Q: The target is a transcriptional regulator from Streptomycetaceae: MPYDDSGWRNFGRLGANRSPENVRGGQALGAAMEEALSRQIREGGIRSPVTTNRGLNARLNYLDSDAGRQAMADAGIDVTPRTMKKWFDGTQQPLPANKEKIDTAYWNLRTERFLNNLGAFKQHLNNRGRGTSIEIHPINQDLVDEPARRRNLMGEQAHRFLPNVRYIWDDAVDAMREGDSEKLEEIWDDVIADLDSDWGAYTYVSYVGLGA

The starting nanobody is: EVQLVESGGGLVQPGGSLRLSCAASGFTFSHYIMSWVRQAPGKGLEWIGRIFNDGGAAYNPSLKSLVTISRDNSKNTLYLQMNSLRAEDTATYYCARLNPRNISFLYNSVDSFDYWGQGTTVTVSS

Structure prediction before any mutation:
């Protein structure tokens, strides 16, 4: 294993059989929210490369705190306090290896801050009261066990687009954070209950997308 | 150097309880989401749960009634309390640190760990 000193990649490969072809809709909603959270964190961050002066200085400004210094140390930065001061003052450039560690420290601290307070993510999904759209990708019902199995849906209308879903997001985000899969399935069942007579065919799905 | 060292494993009778510990060093423990994962002999990895920086925890639904994860940030220690143990709980138990750049850890979490301990073995023998 030429590229894995931690052992986790071997565990991932050994345990990567967790993805069935079908999923319960609440599980799919949870995965979709995880993807949307990841996009919010990444797209709202400092996109200029750390190799540019703008990208470097922006990251250092973000890391200019006790928590930032801890994140830098955690990323493997081990320089004298004088060198650290010169980086922050702009009188000395970090070497390329330390720029990479500064980038790691920045993204790690930003991610930690979002995960410690999902209020910004809730606001994002609530979207000033407009809510967030949900796209539902159907599943081949032959893959669904009784008694949940339904008739296979035909044609383009089997994909469902739910514009501007509202009111569920605070509870859905809380359930995602807490791993409350029962609550997520209750939320999902409420969402699909407003669909027409075919709603039961969406208790299991192949994919859920969010328009966030 | 990041290190995670599990302890507290051993032989326990069915119906018994056991508390595992994970001592963390080489990083700012209070800033990381931590997880427990187990692997029964001849089986794949099974995610047990995760614990956020503030102590809020999430669990594998199939194990939720049997386990409690806690942390003591002042001691850099992660804990797993297991109750009502059965033979199928025989496994090597690992603590792992979540990679903050891969947030898929919130549901299907075994793919997202950047550091693992060596594991501690729990044997439940009738």
């Amino acid at each position: 294993m030429p590229y894995d000193d931690s052992g986790w990649r071997n565990f991932g490969r050994l345990g990567a059989n967790r993805s069935p072809e079908n999923v319960r809709g609440g599980q799919a909603l949870g995965a979709a929210m995880e993807e949307a959270l990841s996009r919010q964190i990444r797209e709202g961050g400092i996109r200029s490369p750390v190799t540019t002066n703008r990208g470097l200085n922006a990251r250092l400004n973000y890391l200019d705190s006790d928590a930032g210094r801890q994140a830098m140390a955690d990323a493997g930065i081990d320089v004298t306090p004088r060198t650290m001061k010169k980086w922050f003052d702009g009188t000395q450039q970090p070497l390329p290896a330390n720029k990479e560690k500064i980038d790691t420290a920045y993204w790690n601290l930003r991610t930690e801050r979002f995960l410690n307070n999902l209020g910004a993510f809730k606001q994002h999904l609530n979207n000033r009261g407009r809510g967030t759209s949900i796209e539902i990708h159907p599943i081949n019902q032959d893959l669904v066990d009784e008694p949940a199995r339904r008739r296979n849906l035909m044609g383009e209308q089997a994909h469902r687009f739910l514009p501007n879903v509202r009111y569920i997001w605070d509870d859905a985000v809380d359930a995602m954070r807490e791993g409350d899969s029962e609550k997520l399935e209750e939320i999902w069942d409420d969402v699909i209950a407003d669909l027409d007579s075919d709603w039961g065919a969406y208790t299991y799905v192949s994919y859920v997308g969010l328009g966030a | 150097e990041v290190q995670l060292v599990e302890s507290g494993g051993g032989l326990v009778q069915p119906g018994g309880s056991l508390r595992l510990s994970c001592a963390a060093s080489g990083f700012t423990f209070s800033h990381y989401i931590m997880s427990w994962v187990r692997q029964a002999p001849g089986k794949g990895l099974e995610w047990i749960g995760r614990i956020f920086n503030d102590g809020g925890a999430a669990y594998n639904p199939s194990l939720k009634s049997l386990v409690t994860i806690s942390r003591d940030n002042s001691k850099n220690t992660l804990y797993l309390q297991m109750n009502s143990l059965r033979a199928e709980d025989t496994a090597t138990y690992y603590c792992a640190r979540l990679n903050p750049r891969n947030i898929s850890f919130l549901y299907n979490s075994v793919d997202s760990f950047d550091y693992w301990g060596q594991g501690t073995t729990v044997t439940v023998s009738s």

A: Every structure and binding outcome here comes from computation, and none is measured.

Q: What does Phe27→Asp do in the binder's CDR1?

A: It is predicted to weaken binding greatly, so the start remains the baseline. Phe27 only grazes target Asp74, and the mutant cannot be placed reliably on the target. A negative charge beside Asp74 may be repelled, or the loop may need the ring for support.

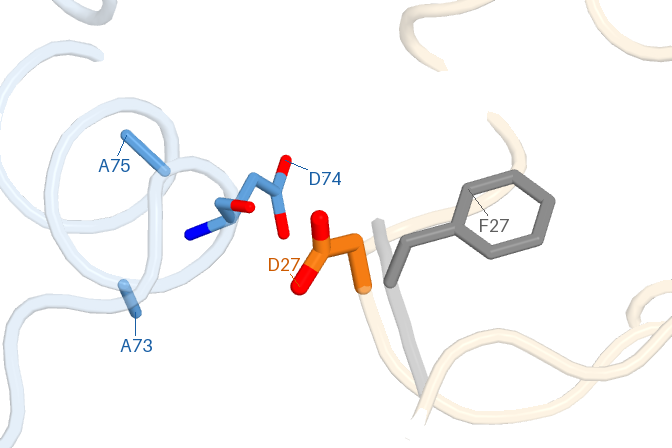
Phe27→Asp is overlaid on the earlier pose near target Asp74, with the old side chain gray, the new one orange and target residues blue. Only one of the repeated predictions is pictured each time, with dashes for its possible hydrogen bonds; the description keeps to bonds found in a majority of the models.

Q: How about Thr28→Met + Ala58→Gln, in CDR1 and CDR2?

A: This mutant ranks far lower and is dropped. In the baseline, Thr28 hydrogen-bonds to target Asp74 through both backbone and side chain, while Ala58 rests against target Glu178. Methionine lacks threonine's hydroxyl, a plausible cost, but the mutant's placement is uncertain and neither mutation can be blamed alone.

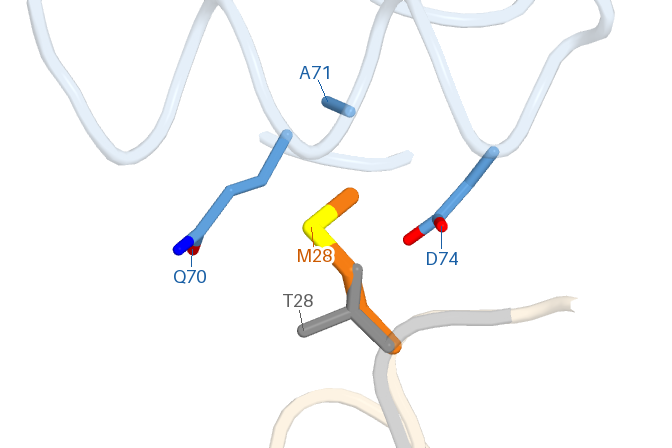
Thr28→Met is overlaid on the earlier pose beside target Gln70, Ala71 and Asp74.

Q: And Pro100→Tyr, in CDR3?

A: It ranks far higher and becomes the baseline. Proline lies against target Asn108 and Thr111, whereas tyrosine reaches along that helix to cover Thr111, Glu112 and Leu115. The broad ring probably buries more surface, including the nonpolar leucine. That seems to outweigh binder Tyr32 leaving target Asp74 and binder Arg50 losing a hydrogen bond to target Met176.

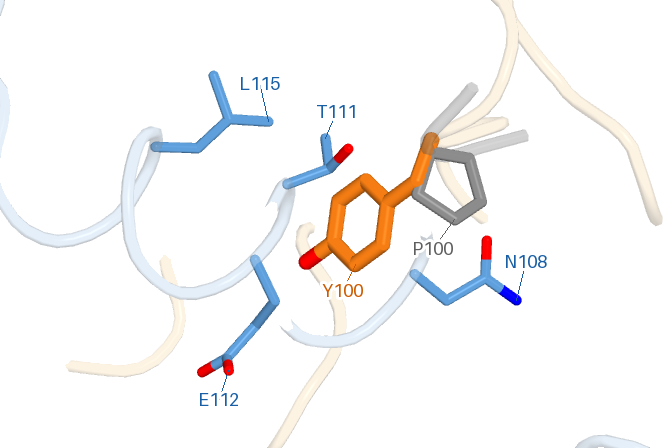
Pro100→Tyr is shown with target Asn108, Thr111, Glu112 and Leu115.

Q: What happens with Ser109→Pro, further along CDR3?

A: The model makes this mutant more likely to bind, and it is carried forward. Serine skims target Trp8, and proline has no consistent contact. The binder shifts, restoring its Arg50 bond to the backbone of target Met176 and linking its Asn53 backbone to target Asn116, though other contacts go. Proline's stiffness may help indirectly by reshaping the loop.

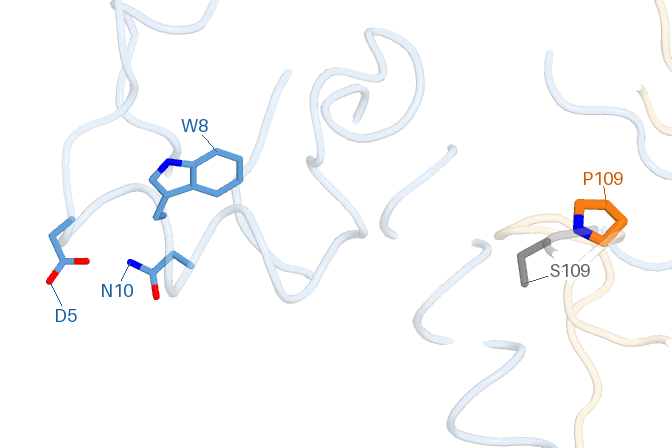
Ser109→Pro appears near target Asp5, Trp8 and Asn10.

Q: What about Arg101→Asn + Leu106→Gly, both in CDR3?

A: The pair is predicted to destabilize the complex and is not kept. Position 101 trades packing against target Trp107 for a hydrogen bond to target Arg42. Leu106 contacts target Met176 and Gly179 and bonds through its backbone to target Glu34, which glycine only brushes. Losing a nonpolar side chain and loosening the loop could explain the result, though the mutations are not separated.

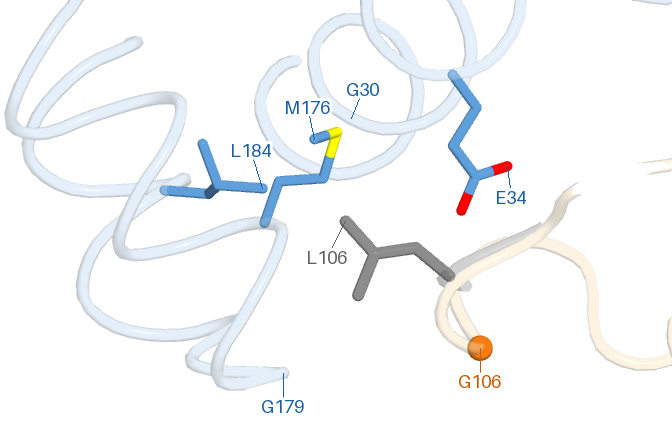
Leu106→Gly is shown among target Glu34, Met176 and Gly179.

Q: How does Asp54→Trp + Tyr107→Asn fare?

A: It is far less likely to bind, by the model, so the baseline stands. In CDR2, Asp54 forms a salt bridge with target Arg177. Tryptophan lies against target Leu115 and Arg177 and bonds to the arginine's backbone, but cannot pair with its charge. In CDR3, position 107 loses faint contact with target Ala31 and Glu34, and the whole binder sits differently. The missing salt bridge is a suspect, but this pair cannot establish that.

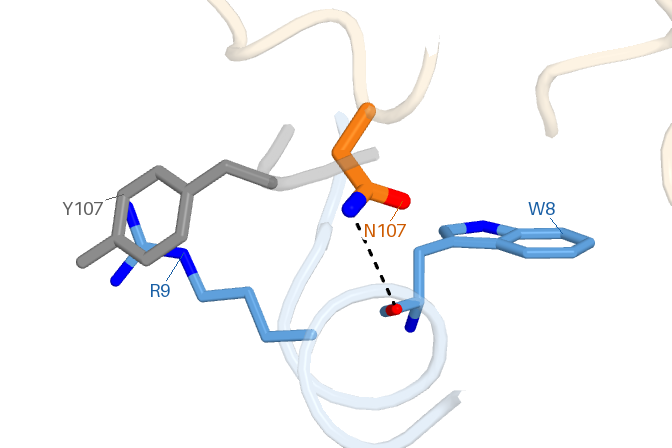
Tyr107→Asn appears near target Trp8 and Arg9, with the old binder overlaid on the new pose.

Q: What does Tyr32→Leu do in CDR1?

A: It is predicted to be very harmful and is discarded. Tyrosine only just reaches target Asp74 and Asn108, and leucine holds no contact. As the binder shifts, new hydrogen bonds form elsewhere, but its Thr28 loses the backbone bond to target Asp74 and its His31 leaves target Ala67. The aromatic ring may position CDR1 even while touching little itself.

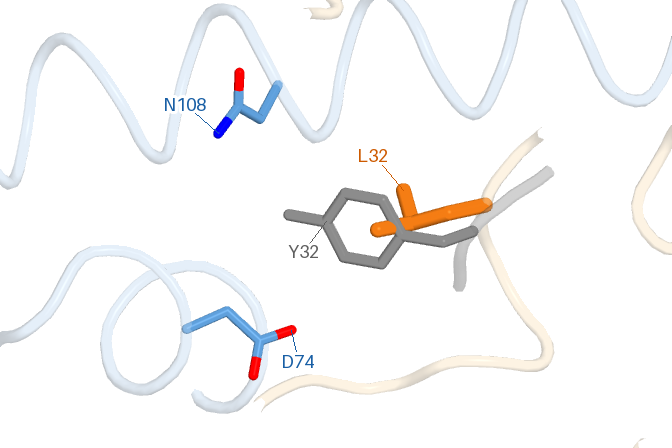
Tyr32→Leu is shown beside target Asp74 and Asn108.

Q: And Asn108→Pro + Pro109→Thr, in CDR3?

A: Together they are predicted to strengthen binding, and both join the baseline. Neither position has a lasting target contact before or after. The pose shifts: binder Tyr100 gains a backbone bond to target Thr111, binder Asn53 bonds to target Asn116 by side chain instead of backbone, and binder Ala58 leaves target Glu178. Moving the proline may favor a better-fitting loop shape.

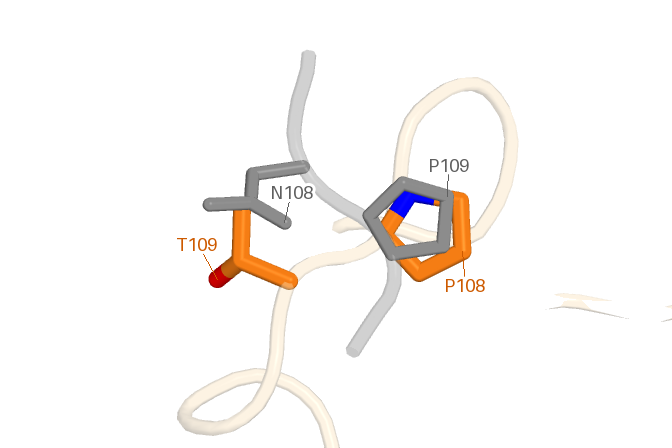
Asn108→Pro + Pro109→Thr is shown with the old binder overlaid on the new pose and no target residue near enough to draw.

Q: What comes of Ile33→Pro + Gly56→Ile?

A: This mutant ranks higher and takes over as the baseline. In CDR1, proline gives up isoleucine's contact with target Leu115. In CDR2, Ile56 meets target Glu178, perhaps along its carbon stem, where glycine offers no side chain. Binder His31 also gains a hydrogen bond to target Glu112, and binder Tyr32 and Val37 settle against target Asp74 and Trp8, respectively. Added packing or altered loop shape could be responsible, so neither mutation gets sole credit.

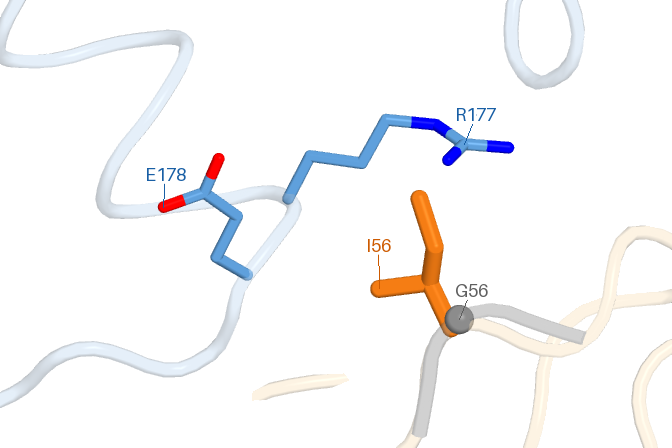
Gly56→Ile is shown next to target Arg177 and Glu178.

Q: How about Arg50→Lys + Thr109→Met, in CDR2 and CDR3?

A: Binding is predicted to weaken, so neither stays. Arg50 hydrogen-bonds to the backbone of target Arg177, while lysine finds no stable partner despite having the same charge. Methionine adds contact with target Gly12 and Arg13, but binder Trp47 leaves target Trp8. Arginine's longer reach and forked tip may matter, although either mutation could cause the decline.

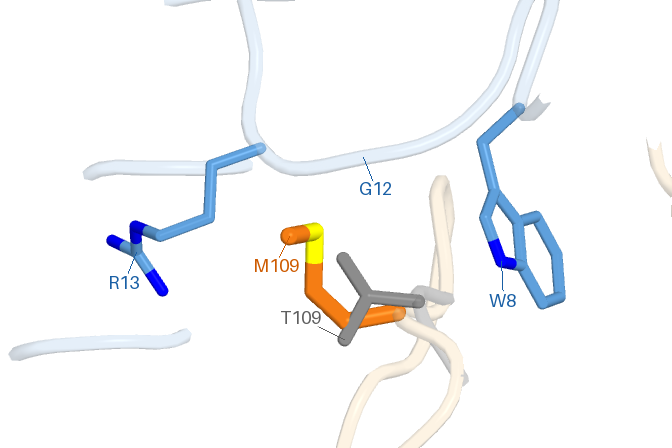
Thr109→Met appears with target Trp8, Gly12 and Arg13.

Q: What does Ser104→Tyr do in CDR3?

A: It ranks about the same, and the baseline keeps serine. Serine hydrogen-bonds to target Glu34. Tyrosine bonds instead to target Arg13 and Glu35 and lies against all three, but binder Val37 and Phe113 come away from target Trp8. The gains and losses may cancel.

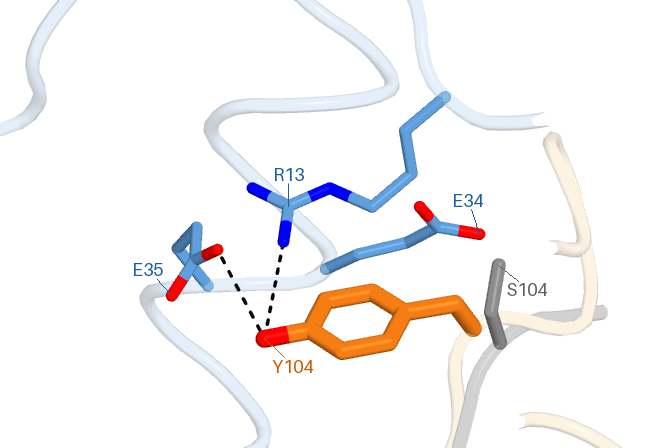
Ser104→Tyr is shown with target Arg13, Glu34 and Glu35.

Q: And Asp54→Trp by itself?

A: It is predicted to destabilize the complex severely and is set aside. Tryptophan again replaces the salt bridge with packing against target Leu115 and Arg177. Binder Arg50 and Phe52 also lose their hold on that arginine, and new polar contacts elsewhere do not appear to compensate. This suggests that a small, negative side chain here anchors CDR2.

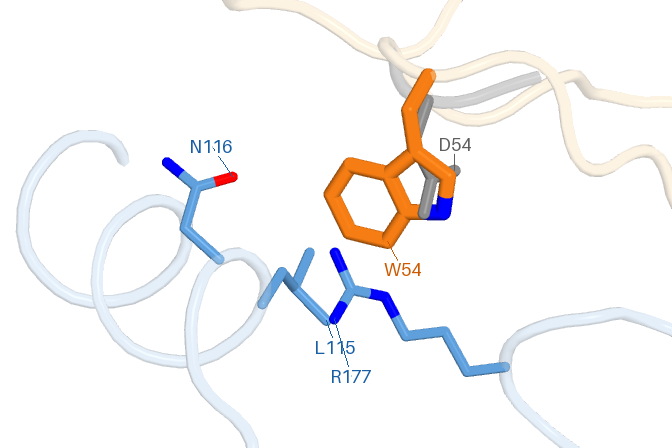
Asp54→Trp appears by target Leu115, Asn116 and Arg177, with the old binder overlaid on the new pose.

Q: What happens with Tyr100→Phe?

A: The mutation is predicted to be harmless but offers no clear gain, so tyrosine stays. Both rings cover target Asn108, Thr111, Glu112 and Leu115. The hydroxyl looks dispensable, which points to the ring as the source of the earlier gain over proline.

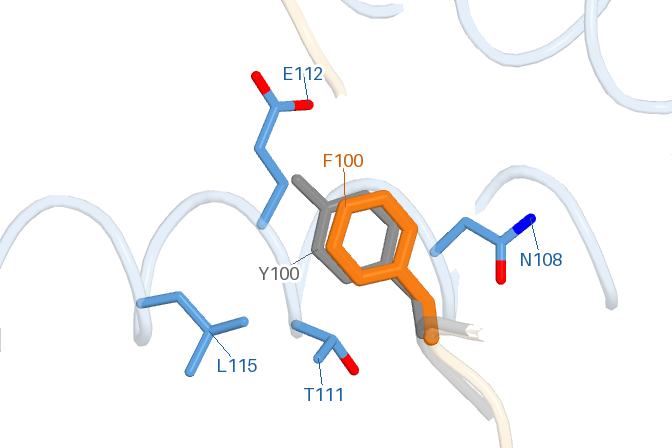
Tyr100→Phe is shown against target Asn108, Thr111, Glu112 and Leu115.

Q: What about Tyr32→Thr + Phe113→Val, in CDR1 and CDR3?

A: The mutant ranks far lower, leaving the baseline in place. Threonine loses tyrosine's contact with target Asp74. Phe113 sits against target Trp8, whereas valine merely grazes target Phe11. Both smaller side chains probably leave gaps. The result agrees with Tyr32→Leu, but the share owed to Phe113→Val is unknown.

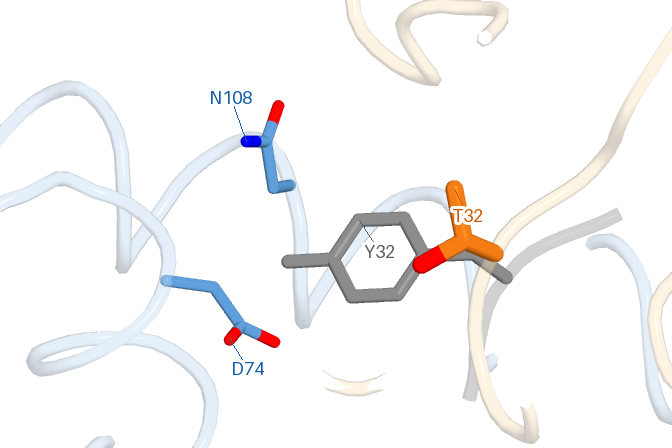
Tyr32→Thr appears beside target Asp74 and Asn108.

Q: How does Tyr59→Phe fare in CDR2?

A: It is about as likely to bind, by the model, and is not adopted. Neither residue keeps contact with the target, so the hydroxyl probably contributes little to the interface.

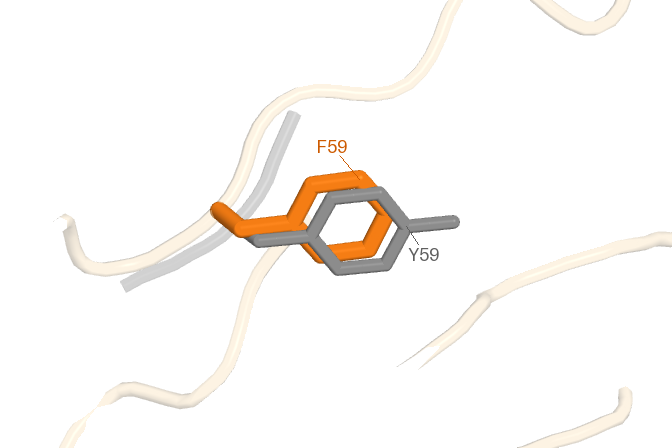
Tyr59→Phe is shown with no target residue close enough to draw.

Q: And Arg101→Glu, in CDR3?

A: Predicted binding is roughly unchanged, and arginine stays. Arg101 makes a salt bridge with target Asp103, hydrogen-bonds to target Thr104 and leans on target Trp107. Glutamate only skims target Thr104 and Asn108. The contacts do not explain why this charge reversal is tolerated.

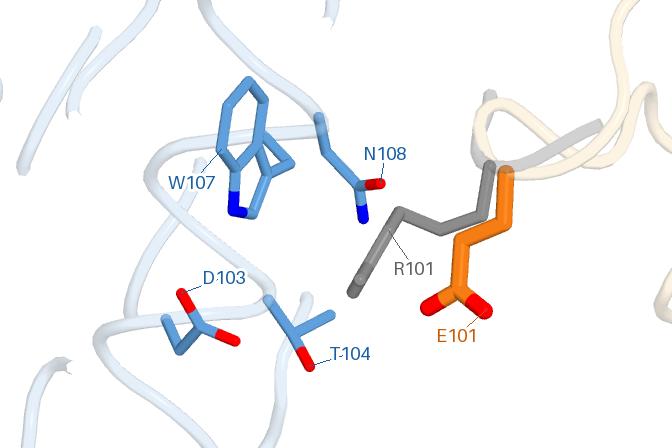
Arg101→Glu is shown with target Asp103, Thr104, Trp107 and Asn108.

Q: Which design ranks highest overall?

A: The baseline carrying Ile33→Pro + Gly56→Ile + Pro100→Tyr + Asn108→Pro + Ser109→Thr ranks far above the start, with a confidently predicted interface. Its sequence is: EVQLVESGGGLVQPGGSLRLSCAASGFTFSHYPMSWVRQAPGKGLEWIGRIFNDGIAAYNPSLKSLVTISRDNSKNTLYLQMNSLRAEDTATYYCARLNYRNISFLYPTVDSFDYWGQGTTVTVSS

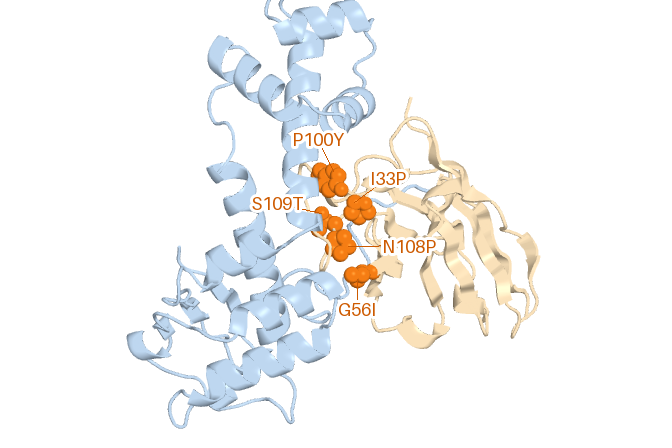
The whole final complex shows the target in pale blue and the binder in pale orange, with side chains that differ from the start as orange spheres.

Q: What does this target want from a binder?

A: The predictions favor an aromatic ring at binder position 100, against the target helix from Asn108 to Leu115. In CDR2 they favor Asp54 paired with target Arg177, probably supported by binder Arg50 and Phe52. Near target Asp74 they favor binder Phe27 and Tyr32, and perhaps the hydroxyl of Thr28.

In the final model, binder Ile103, Phe105 and Leu106 cover a nonpolar patch formed by target Leu37, Leu115 and Met176, while binder Val37, Leu45, Trp47, Val110 and Phe113 surround target Trp8. Nonpolar side chains seem to suit both sites, though no single mutation isolates them. Binder Pro33 with Ile56, and Pro108 with Thr109, are favored as pairs, while positions 59, 101 and 104 show some tolerance.

The predictions argue against aspartate at binder position 27, tryptophan at 54 and removing the ring at 32. More tentatively, they discourage shrinking binder Leu106 or Phe113 and replacing Arg50 with lysine.